The target is the ATP synthase F1 complex delta/epsilon subunit N-terminal domain-containing protein from the Microgenomates group.

Target sequence: MDPQTDTQFLQVKILSPKEVIFEGPVFAVSSKNTSGDFDILPQHANFITLLQGVPITVKKPKNETATFNFPLAIIYASNNKVTIFTEIQLDFGPN

Starting antibody Fv, numbered sequentially along the heavy (H:) and light (L:) chains: VH: EVQLVESGGGLVQPGGSLRLSCAASGFTLDFSEMHWVRQAPGKGLEWVASILPGFGLTYYADSVKGRFTISADTSKNTAYLQMNSLRAEDTAVYYCARQDYDPDPDSTRYYWGQGTLVTVSS VL: DIQMTQSPSSLSASVGDRVTITCRASQSSSSSVAWYQQKPGKAPKLLIYSTSNLQSGVPSRFSGSRSGTDFTLTISSLQPEDFATYYCQQGGRGLLTPWTFGQGTKVEIK

A model of the two together, with the target as the first chain:
Amino acid sequence: MDPQTDTQFLQVKILSPKEVIFEGPVFAVSSKNTSGDFDILPQHANFITLLQGVPITVKKPKNETATFNFPLAIIYASNNKVTIFTEIQLDFGPN
Amino acid sequence: EVQLVESGGGLVQPGGSLRLSCAASGFTLDFSEMHWVRQAPGKGLEWVASILPGFGLTYYADSVKGRFTISADTSKNTAYLQMNSLRAEDTAVYYCARQDYDPDPDSTRYYWGQGTLVTVSS
Amino acid sequence: DIQMTQSPSSLSASVGDRVTITCRASQSSSSSVAWYQQKPGKAPKLLIYSTSNLQSGVPSRFSGSRSGTDFTLTISSLQPEDFATYYCQQGGRGLLTPWTFGQGTKVEIK
Repeated sequence: MDPQTDTQFLQVKILSPKEVIFEGPVFAVSSKNTSGDFDILPQHANFITLLQGVPITVKKPKNETATFNFPLAIIYASNNKVTIFTEIQLDFGPN
Repeated sequence: EVQLVESGGGLVQPGGSLRLSCAASGFTLDFSEMHWVRQAPGKGLEWVASILPGFGLTYYADSVKGRFTISADTSKNTAYLQMNSLRAEDTAVYYCARQDYDPDPDSTRYYWGQGTLVTVSS
Repeated sequence: DIQMTQSPSSLSASVGDRVTITCRASQSSSSSVAWYQQKPGKAPKLLIYSTSNLQSGVPSRFSGSRSGTDFTLTISSLQPEDFATYYCQQGGRGLLTPWTFGQGTKVEIK
């Protein structure tokens, strides 16, 4: 049988410096940045964005969704992998 | 081929300032995490600062916070370390380094320049 | 911050010896470790990334492993060009996390 209708997944990791908060295959990662709403789907081009205070939704298999809230996160997507970096420590230079 | 070339080191008096440059080739700074690491004569490696140039996000070691500023110019593919209020204990070889994610931290690679010497002495 | 305690600080060995260097993390975490070789007047050279992956162009006599909070670099048969100082490094899993280095291990002839 030709699997022409098979669903591709993203492989998602949501990380803090200490732990893996979520890991697994999903159909989509959705959120909002300064350019508006976005979805990351399988075979999406390389994508990196900063998120402040907005929910991140993943669409899991079997029509399940999960929503995550972080004060600050960076999403980096490449090659059907999505890494979401959380708990980012920041200094803005002198003063 | 990824290459990092530091420049701008030299002899400076205590309280003085110096600006180090790290010219990058073989990749674009926009999506790279860049670091400065120093090594005092006869001593080990000490991390100094990092930047994510695409967003201008930075982080500093406590020993340099308030005195050093890491920055980047993505149009010149160059990272910088502005060092102010220099002290004798800042004497070191300064390396710039790239941390390359793909995009999974478990696949992280590291690339280093050859270093530039900063000497803080009367 | 995770501290990396590296041992031994120095060792003397002969060509052909098996050499083991250990770094112990001060806390359990999901971090991985890189291992570097450094010769006088040169930048650190990456040997092992992500705890156990051999960097391209590095001889297969180098290997890395982990047991709990202990990370190990092994040189299975020491060669003349392997006399150098070795450092471990961890940087956590997050963006802009501070890097921490072990204190270094100097490997000397005999």

All structures and binding outcomes here are computational predictions, and none comes from an assay.

The first mutant, H:p.Thr58Tyr, keeps about the predicted binding strength of its parent, the starting design. H:Thr58, in CDR-H2, forms a backbone-to-backbone hydrogen bond with target Asp91. Tyrosine preserves it and trades a second hydrogen bond for packing against Asp91, while H:Tyr60 loses contact with target Gly93. These changes may cancel out, and the parent stays.

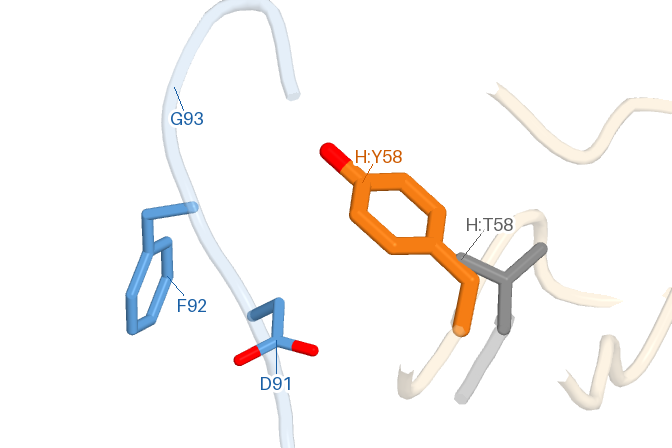
H:p.Thr58Tyr, with the old side chain gray, the new one orange, and target Asp91, Phe92 and Gly93 blue. Each close-up shows one of several predicted models, with close polar atoms joined by dashes; the text follows the consensus of the predictions, so the two can differ.

Per the model, H:p.Phe55Pro probably lowers affinity sharply. In the parent, this CDR-H2 phenylalanine lies against a largely nonpolar patch of target Ile48, Thr49, Leu50 and Ile74. The mutant cannot be placed reliably on the target and is dropped. Proline removes the aromatic ring and restricts the backbone, and either could be responsible.

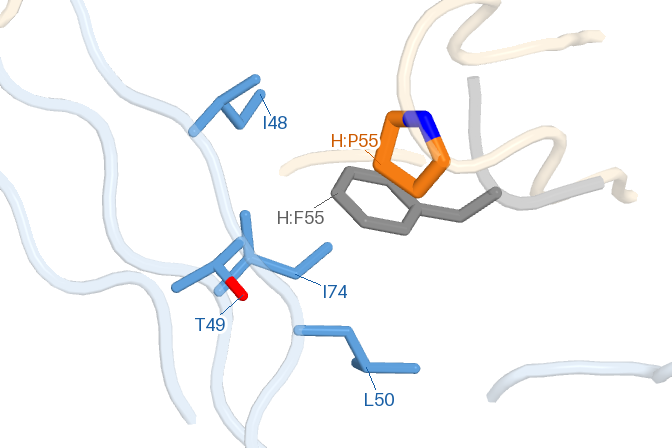
H:p.Phe55Pro with target Ile48, Thr49, Leu50 and Ile74.

Next comes L:p.Gly94Arg, which greatly diminishes predicted binding. L:Gly94, in CDR-L3, only grazes target Pro17 and Phe85. No dependable complex emerges with arginine, so the cause is uncertain: the loop may lack room for a long side chain, or need a backbone shape that favors glycine. Glycine stays.

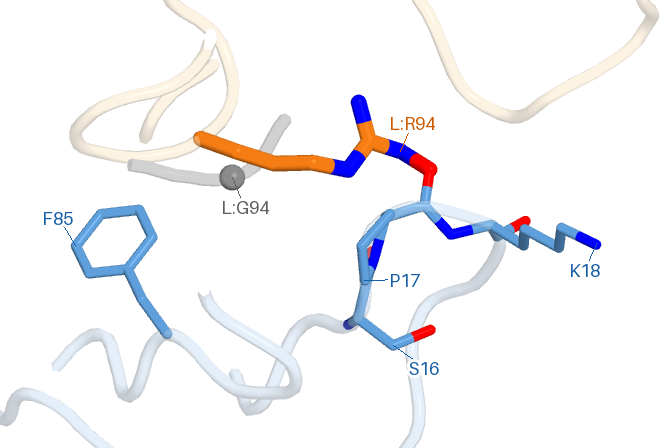
L:p.Gly94Arg with target Ser16, Pro17, Lys18 and Phe85.

When H:p.Asp104Trp is introduced into the parent, modelled binding improves. The CDR-H3 aspartate forms a salt bridge with target Lys13. Tryptophan gives that up but spreads across target Gln11, Val12, Lys13 and Lys81 and hydrogen-bonds to Thr83. Next door, H:Pro103 moves its backbone hydrogen bond from target Thr83 to Lys13. Covering these strands, including the nonpolar stems of the lysines, seems worth more than the charge pair. This mutant becomes the parent.

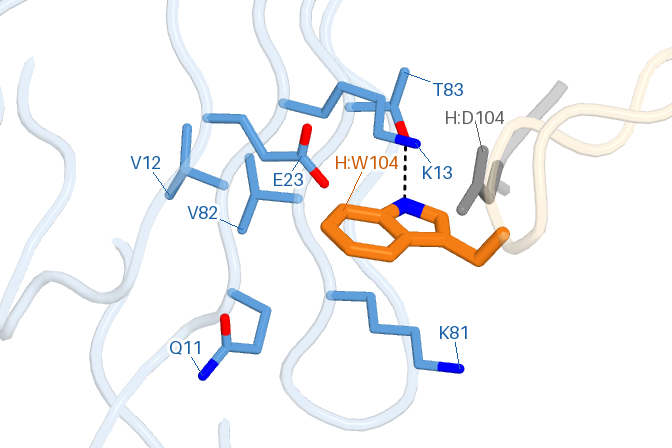
H:p.Asp104Trp with target Gln11, Val12, Lys13, Lys81 and Thr83.

If H:p.Trp104Gln/L:p.Leu95Trp is made, binding is expected to be far poorer. Glutamine removes the broad ring just gained, while tryptophan may crowd the site where L:Leu95 meets target Ile74 and Phe85. With simultaneous replacements and no trustworthy structure, the loss cannot be assigned to either. Neither is kept.

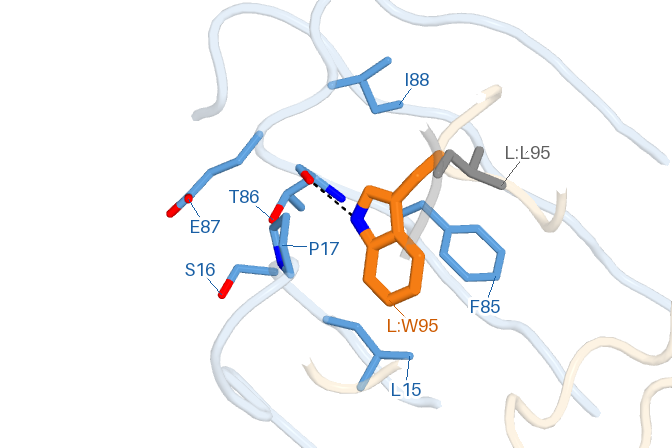
L:p.Leu95Trp with target Leu15, Pro17, Phe85 and Ile88.

The predicted interaction of H:p.Phe31His/H:p.Leu57Ser loses strength against the parent. H:Phe31 rests on target Ile48 and H:Leu57 on target Leu90. Histidine finds no lasting contact, and serine only brushes target Leu90, Asp91 and Phe92. Lost nonpolar packing plausibly outweighs new hydrogen bonds from the light chain, although the share of each replacement is unknown. The parent stands.

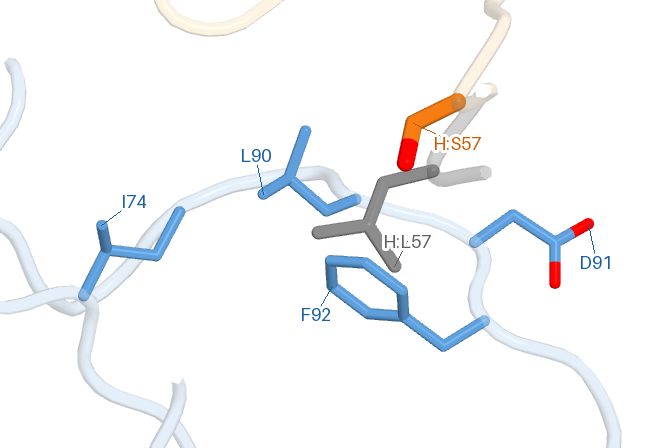
H:p.Leu57Ser with target Ile74, Leu90, Asp91 and Phe92.

According to the model, H:p.Phe55Val probably lowers affinity. Valine still touches target Ile48, Thr49 and Leu50 but no longer reaches Ile74, and the backbone bond between H:Thr58 and target Asp91 disappears. The penalty is milder than with proline, suggesting that a small nonpolar side chain does only part of the ring's job. Phenylalanine is retained.

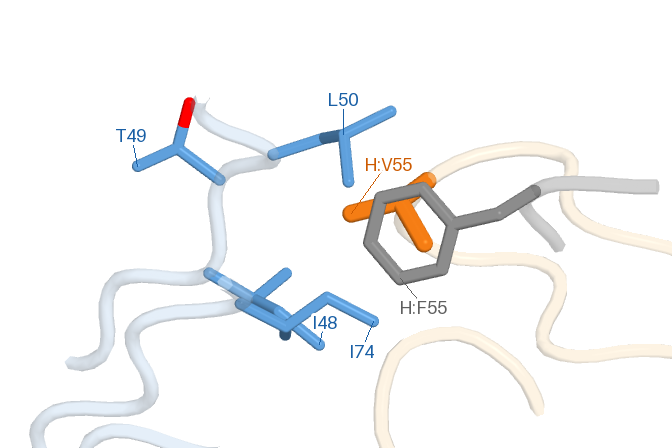
H:p.Phe55Val with target Ile48, Thr49, Leu50 and Ile74.

The next mutant is H:p.Thr58His, and computed binding is essentially unaffected. Histidine keeps the backbone-to-backbone bond with target Asp91, which needs no particular side chain. It loses threonine's additional hydrogen bond, apparently at little cost, and adds no contact. It is not carried forward.

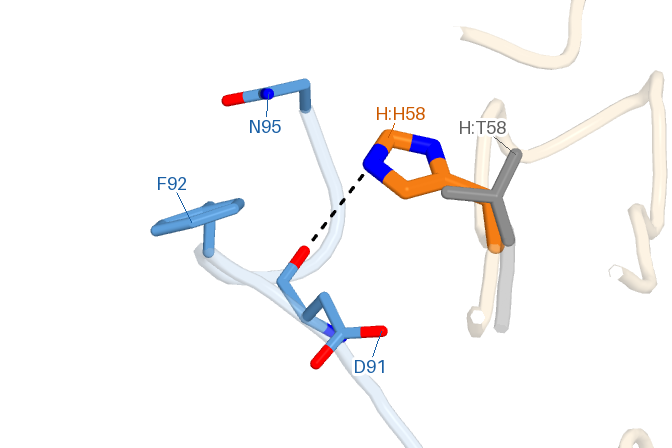
H:p.Thr58His with target Asp91, Phe92 and Asn95.

When H:p.Thr58Tyr is introduced into the current parent, predicted binding improves. Tyrosine keeps the backbone pairing with target Asp91, lies against Asp91 and Asn95, and hydrogen-bonds to the Gly93 backbone. Elsewhere, H:Tyr60 gains a bond to target Asn95, and L:Ser30 bonds to the backbone of target Lys18. A long ring with a polar tip appears to suit the target's C-terminal loop. The same replacement is neutral without H:Trp104, so its value seems to depend on the background. This mutant becomes the parent.

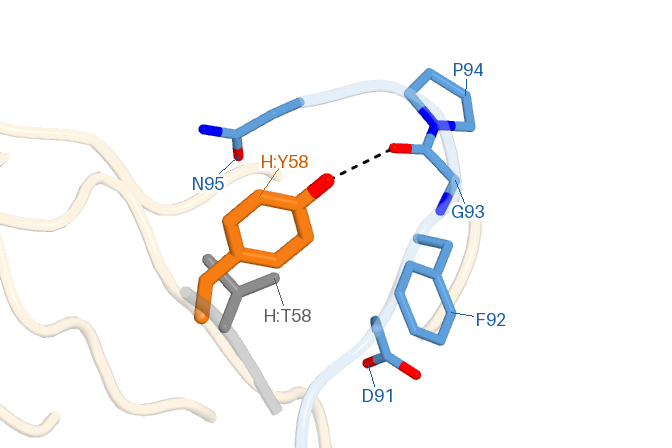
H:p.Thr58Tyr with target Asp91, Gly93 and Asn95.

If L:p.Ser30Lys is made, binding is expected to be comparable. This CDR-L1 position pairs its backbone with that of target Lys18 in both designs. Lysine exchanges serine's extra hydrogen bond for packing against the same residue, apparently an even trade. The parent keeps serine.

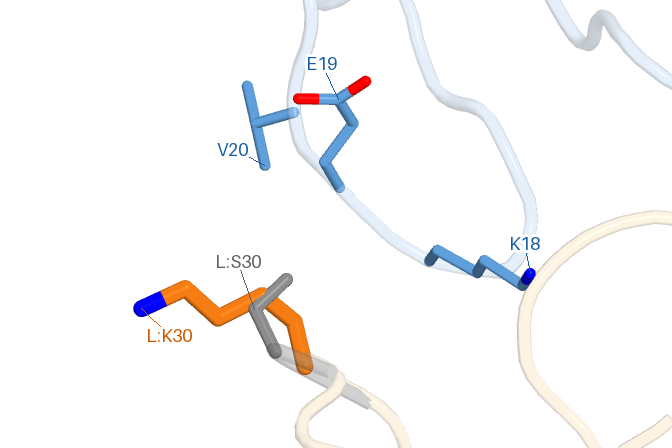
L:p.Ser30Lys with target Lys18, Glu19 and Val20.

The modelled interaction of L:p.Leu95Asn/L:p.Leu96Gly is far weaker than the parent's. L:Leu95 covers target Ile74 and Phe85, and L:Leu96 covers target Ile88. Asparagine offers only a hydrogen bond to the backbone of target Thr86, and glycine makes no persistent contact. A polar bond is probably a poor substitute for burying this hydrophobic surface, though the replacements are not tested separately. Both leucines stay.

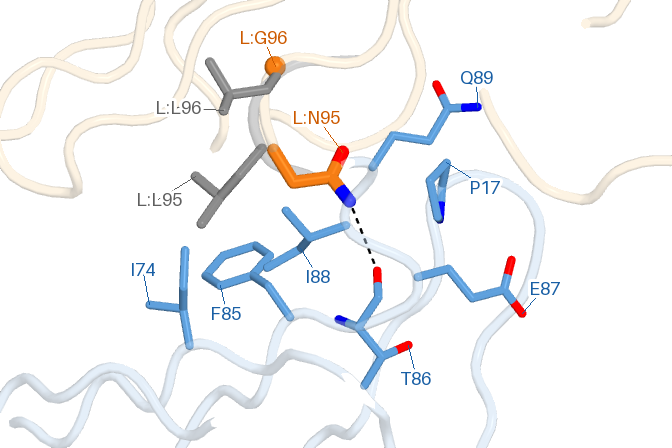
L:p.Leu95Asn/L:p.Leu96Gly with target Ile74, Phe85, Thr86 and Ile88.

Per the model, H:p.Pro103Glu probably lowers affinity by a wide margin. Proline sits against target Thr83 and bonds through its backbone to Lys13. Glutamate merely skims target Lys81, forming no salt bridge despite the opposite charge, and H:Trp104 loses its bond to target Thr83. Proline's rigidity may hold CDR-H3 in the shape that seats the tryptophan. The mutant is discarded.

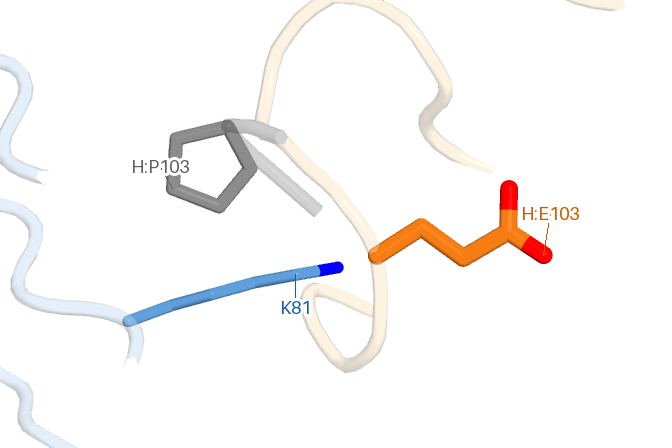
H:p.Pro103Glu with target Lys81, the old binder superimposed on the new pose.

Here L:p.Leu95Tyr is examined, and it diminishes predicted binding. Tyrosine contacts target Ile74 and Phe85 just as leucine does, so the local contacts do not explain the loss. Farther off, H:Tyr58 loses its bond to target Gly93, and H:Tyr59 its packing against target Gln89 and Asp91. The larger ring may shift how the Fv sits. Leucine remains.

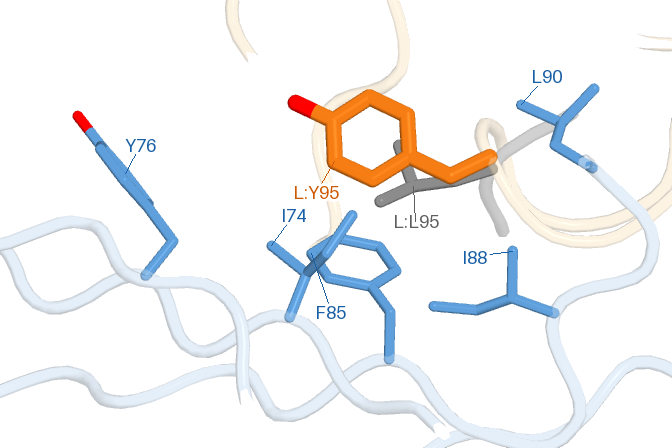
L:p.Leu95Tyr with target Ile74, Tyr76, Phe85 and Ile88.

When H:p.Phe31Asn/L:p.Ser30Lys is introduced into the parent, computed binding improves. Asparagine gives up phenylalanine's contact with target Ile48 and forms no stable one of its own. Lysine keeps the backbone bond with target Lys18 and lies along Lys18 and Glu19. New hydrogen bonds join L:Ser31 to target Pro17, L:Arg93 to target Ser16, and H:Ile70 to target Asn95. Because the lysine alone is neutral on this parent, the gain appears to need H:Asn31, by itself or in combination, for reasons its contacts do not reveal. This mutant becomes the parent.

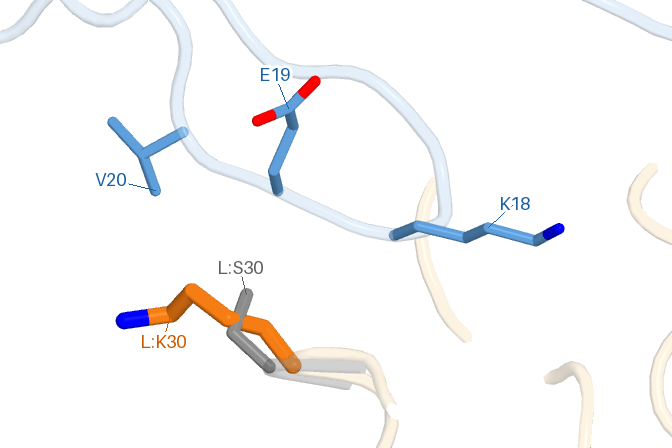
L:p.Ser30Lys in the double mutant, with target Lys18, Glu19 and Val20.

If H:p.Tyr58Thr/L:p.Arg93Tyr is made, binding is expected to be poorer. Threonine retains the backbone pairing with target Asp91 but loses the reach to Gly93 and Asn95. L:Tyr93 still touches target Pro17, yet lacks arginine's hydrogen bonds to the backbone of Ser16, Pro17 and Glu19. Both replacements remove contacts with target loops, so either could contribute. Neither is adopted.

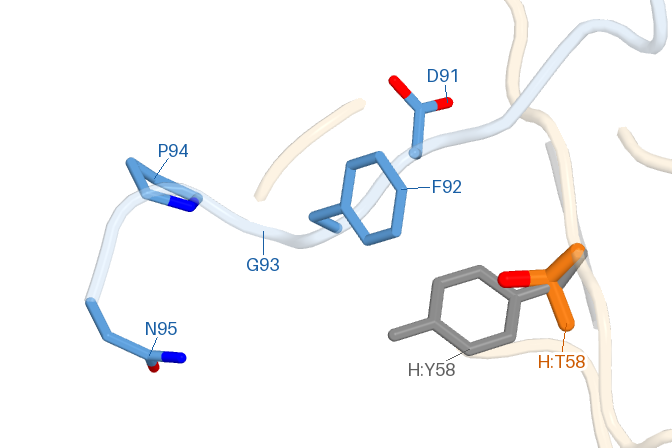
H:p.Tyr58Thr with target Asp91, Gly93 and Asn95.

The predicted interaction of H:p.Trp104Asp/L:p.Leu96Pro loses a great deal of strength against the parent. No credible bound arrangement is found. Aspartate undoes the earlier gain on the strands around target Lys13, while proline replaces a leucine that rests on target Ile88 and may distort CDR-L3. Their effects cannot be separated, and the parent is kept.

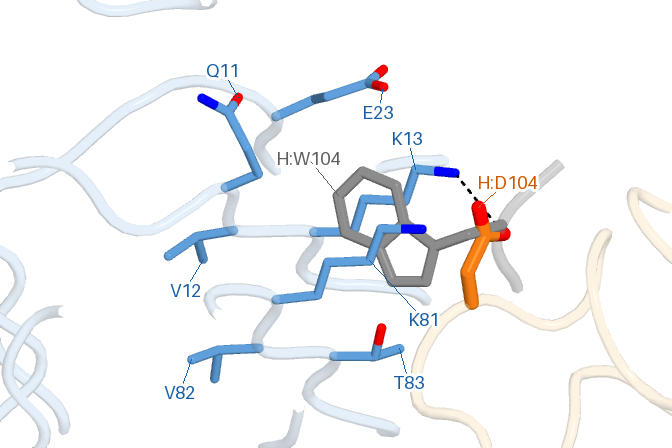
H:p.Trp104Asp with target Gln11, Val12, Lys13, Lys81 and Thr83.

The best design overall is H:p.Phe31Asn/H:p.Thr58Tyr/H:p.Asp104Trp/L:p.Ser30Lys. It is predicted to bind far better than the starting design, with a confidently modelled interface.

Final sequence: VH: EVQLVESGGGLVQPGGSLRLSCAASGFTLDNSEMHWVRQAPGKGLEWVASILPGFGLYYYADSVKGRFTISADTSKNTAYLQMNSLRAEDTAVYYCARQDYDPWPDSTRYYWGQGTLVTVSS VL: DIQMTQSPSSLSASVGDRVTITCRASQSSKSSVAWYQQKPGKAPKLLIYSTSNLQSGVPSRFSGSRSGTDFTLTISSLQPEDFATYYCQQGGRGLLTPWTFGQGTKVEIK

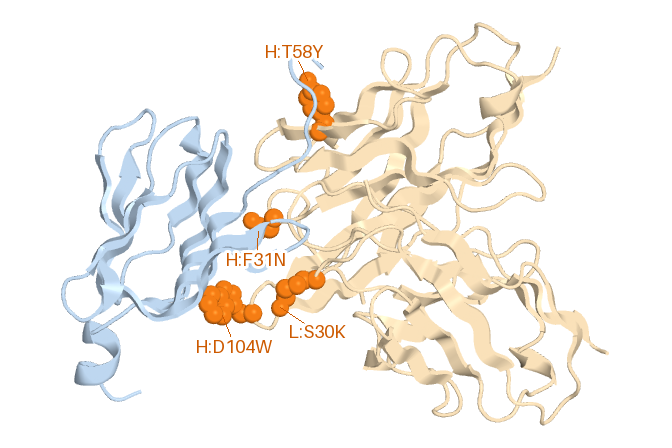
The final complex, with the target pale blue, the binder pale orange, and side chains that differ from the start as orange spheres.

Against this target, the predictions favor well-fitted nonpolar side chains on the strands and the adjoining Ile88. These are tryptophan at H:104 over target Gln11 to Lys13 and Lys81, proline beside it at H:103, phenylalanine at H:55 spanning target Ile48 and Ile74, and leucines at L:95 and L:96 over target Ile74, Phe85 and Ile88.

At the target's loops, they favor hydrogen bonding, much of it to backbone. Tyrosine at H:58 reaches target Gly93 and Asn95 when H:Trp104 is present, while H:Tyr59, H:Tyr60 and H:Lys65 gather around target Asp91. Arginine at L:93 and the backbone at L:30 hold target Ser16 to Glu19, and lysine at L:30 appears in an improved design only alongside H:Asn31.

The predictions disfavor valine or proline at H:55, tyrosine at L:95, stripping both CDR-L3 leucines, and arginine in place of L:Gly94. They also disfavor acidic residues at H:103 and H:104, where shape and packing seem to matter more than matching the charge of the target's lysines.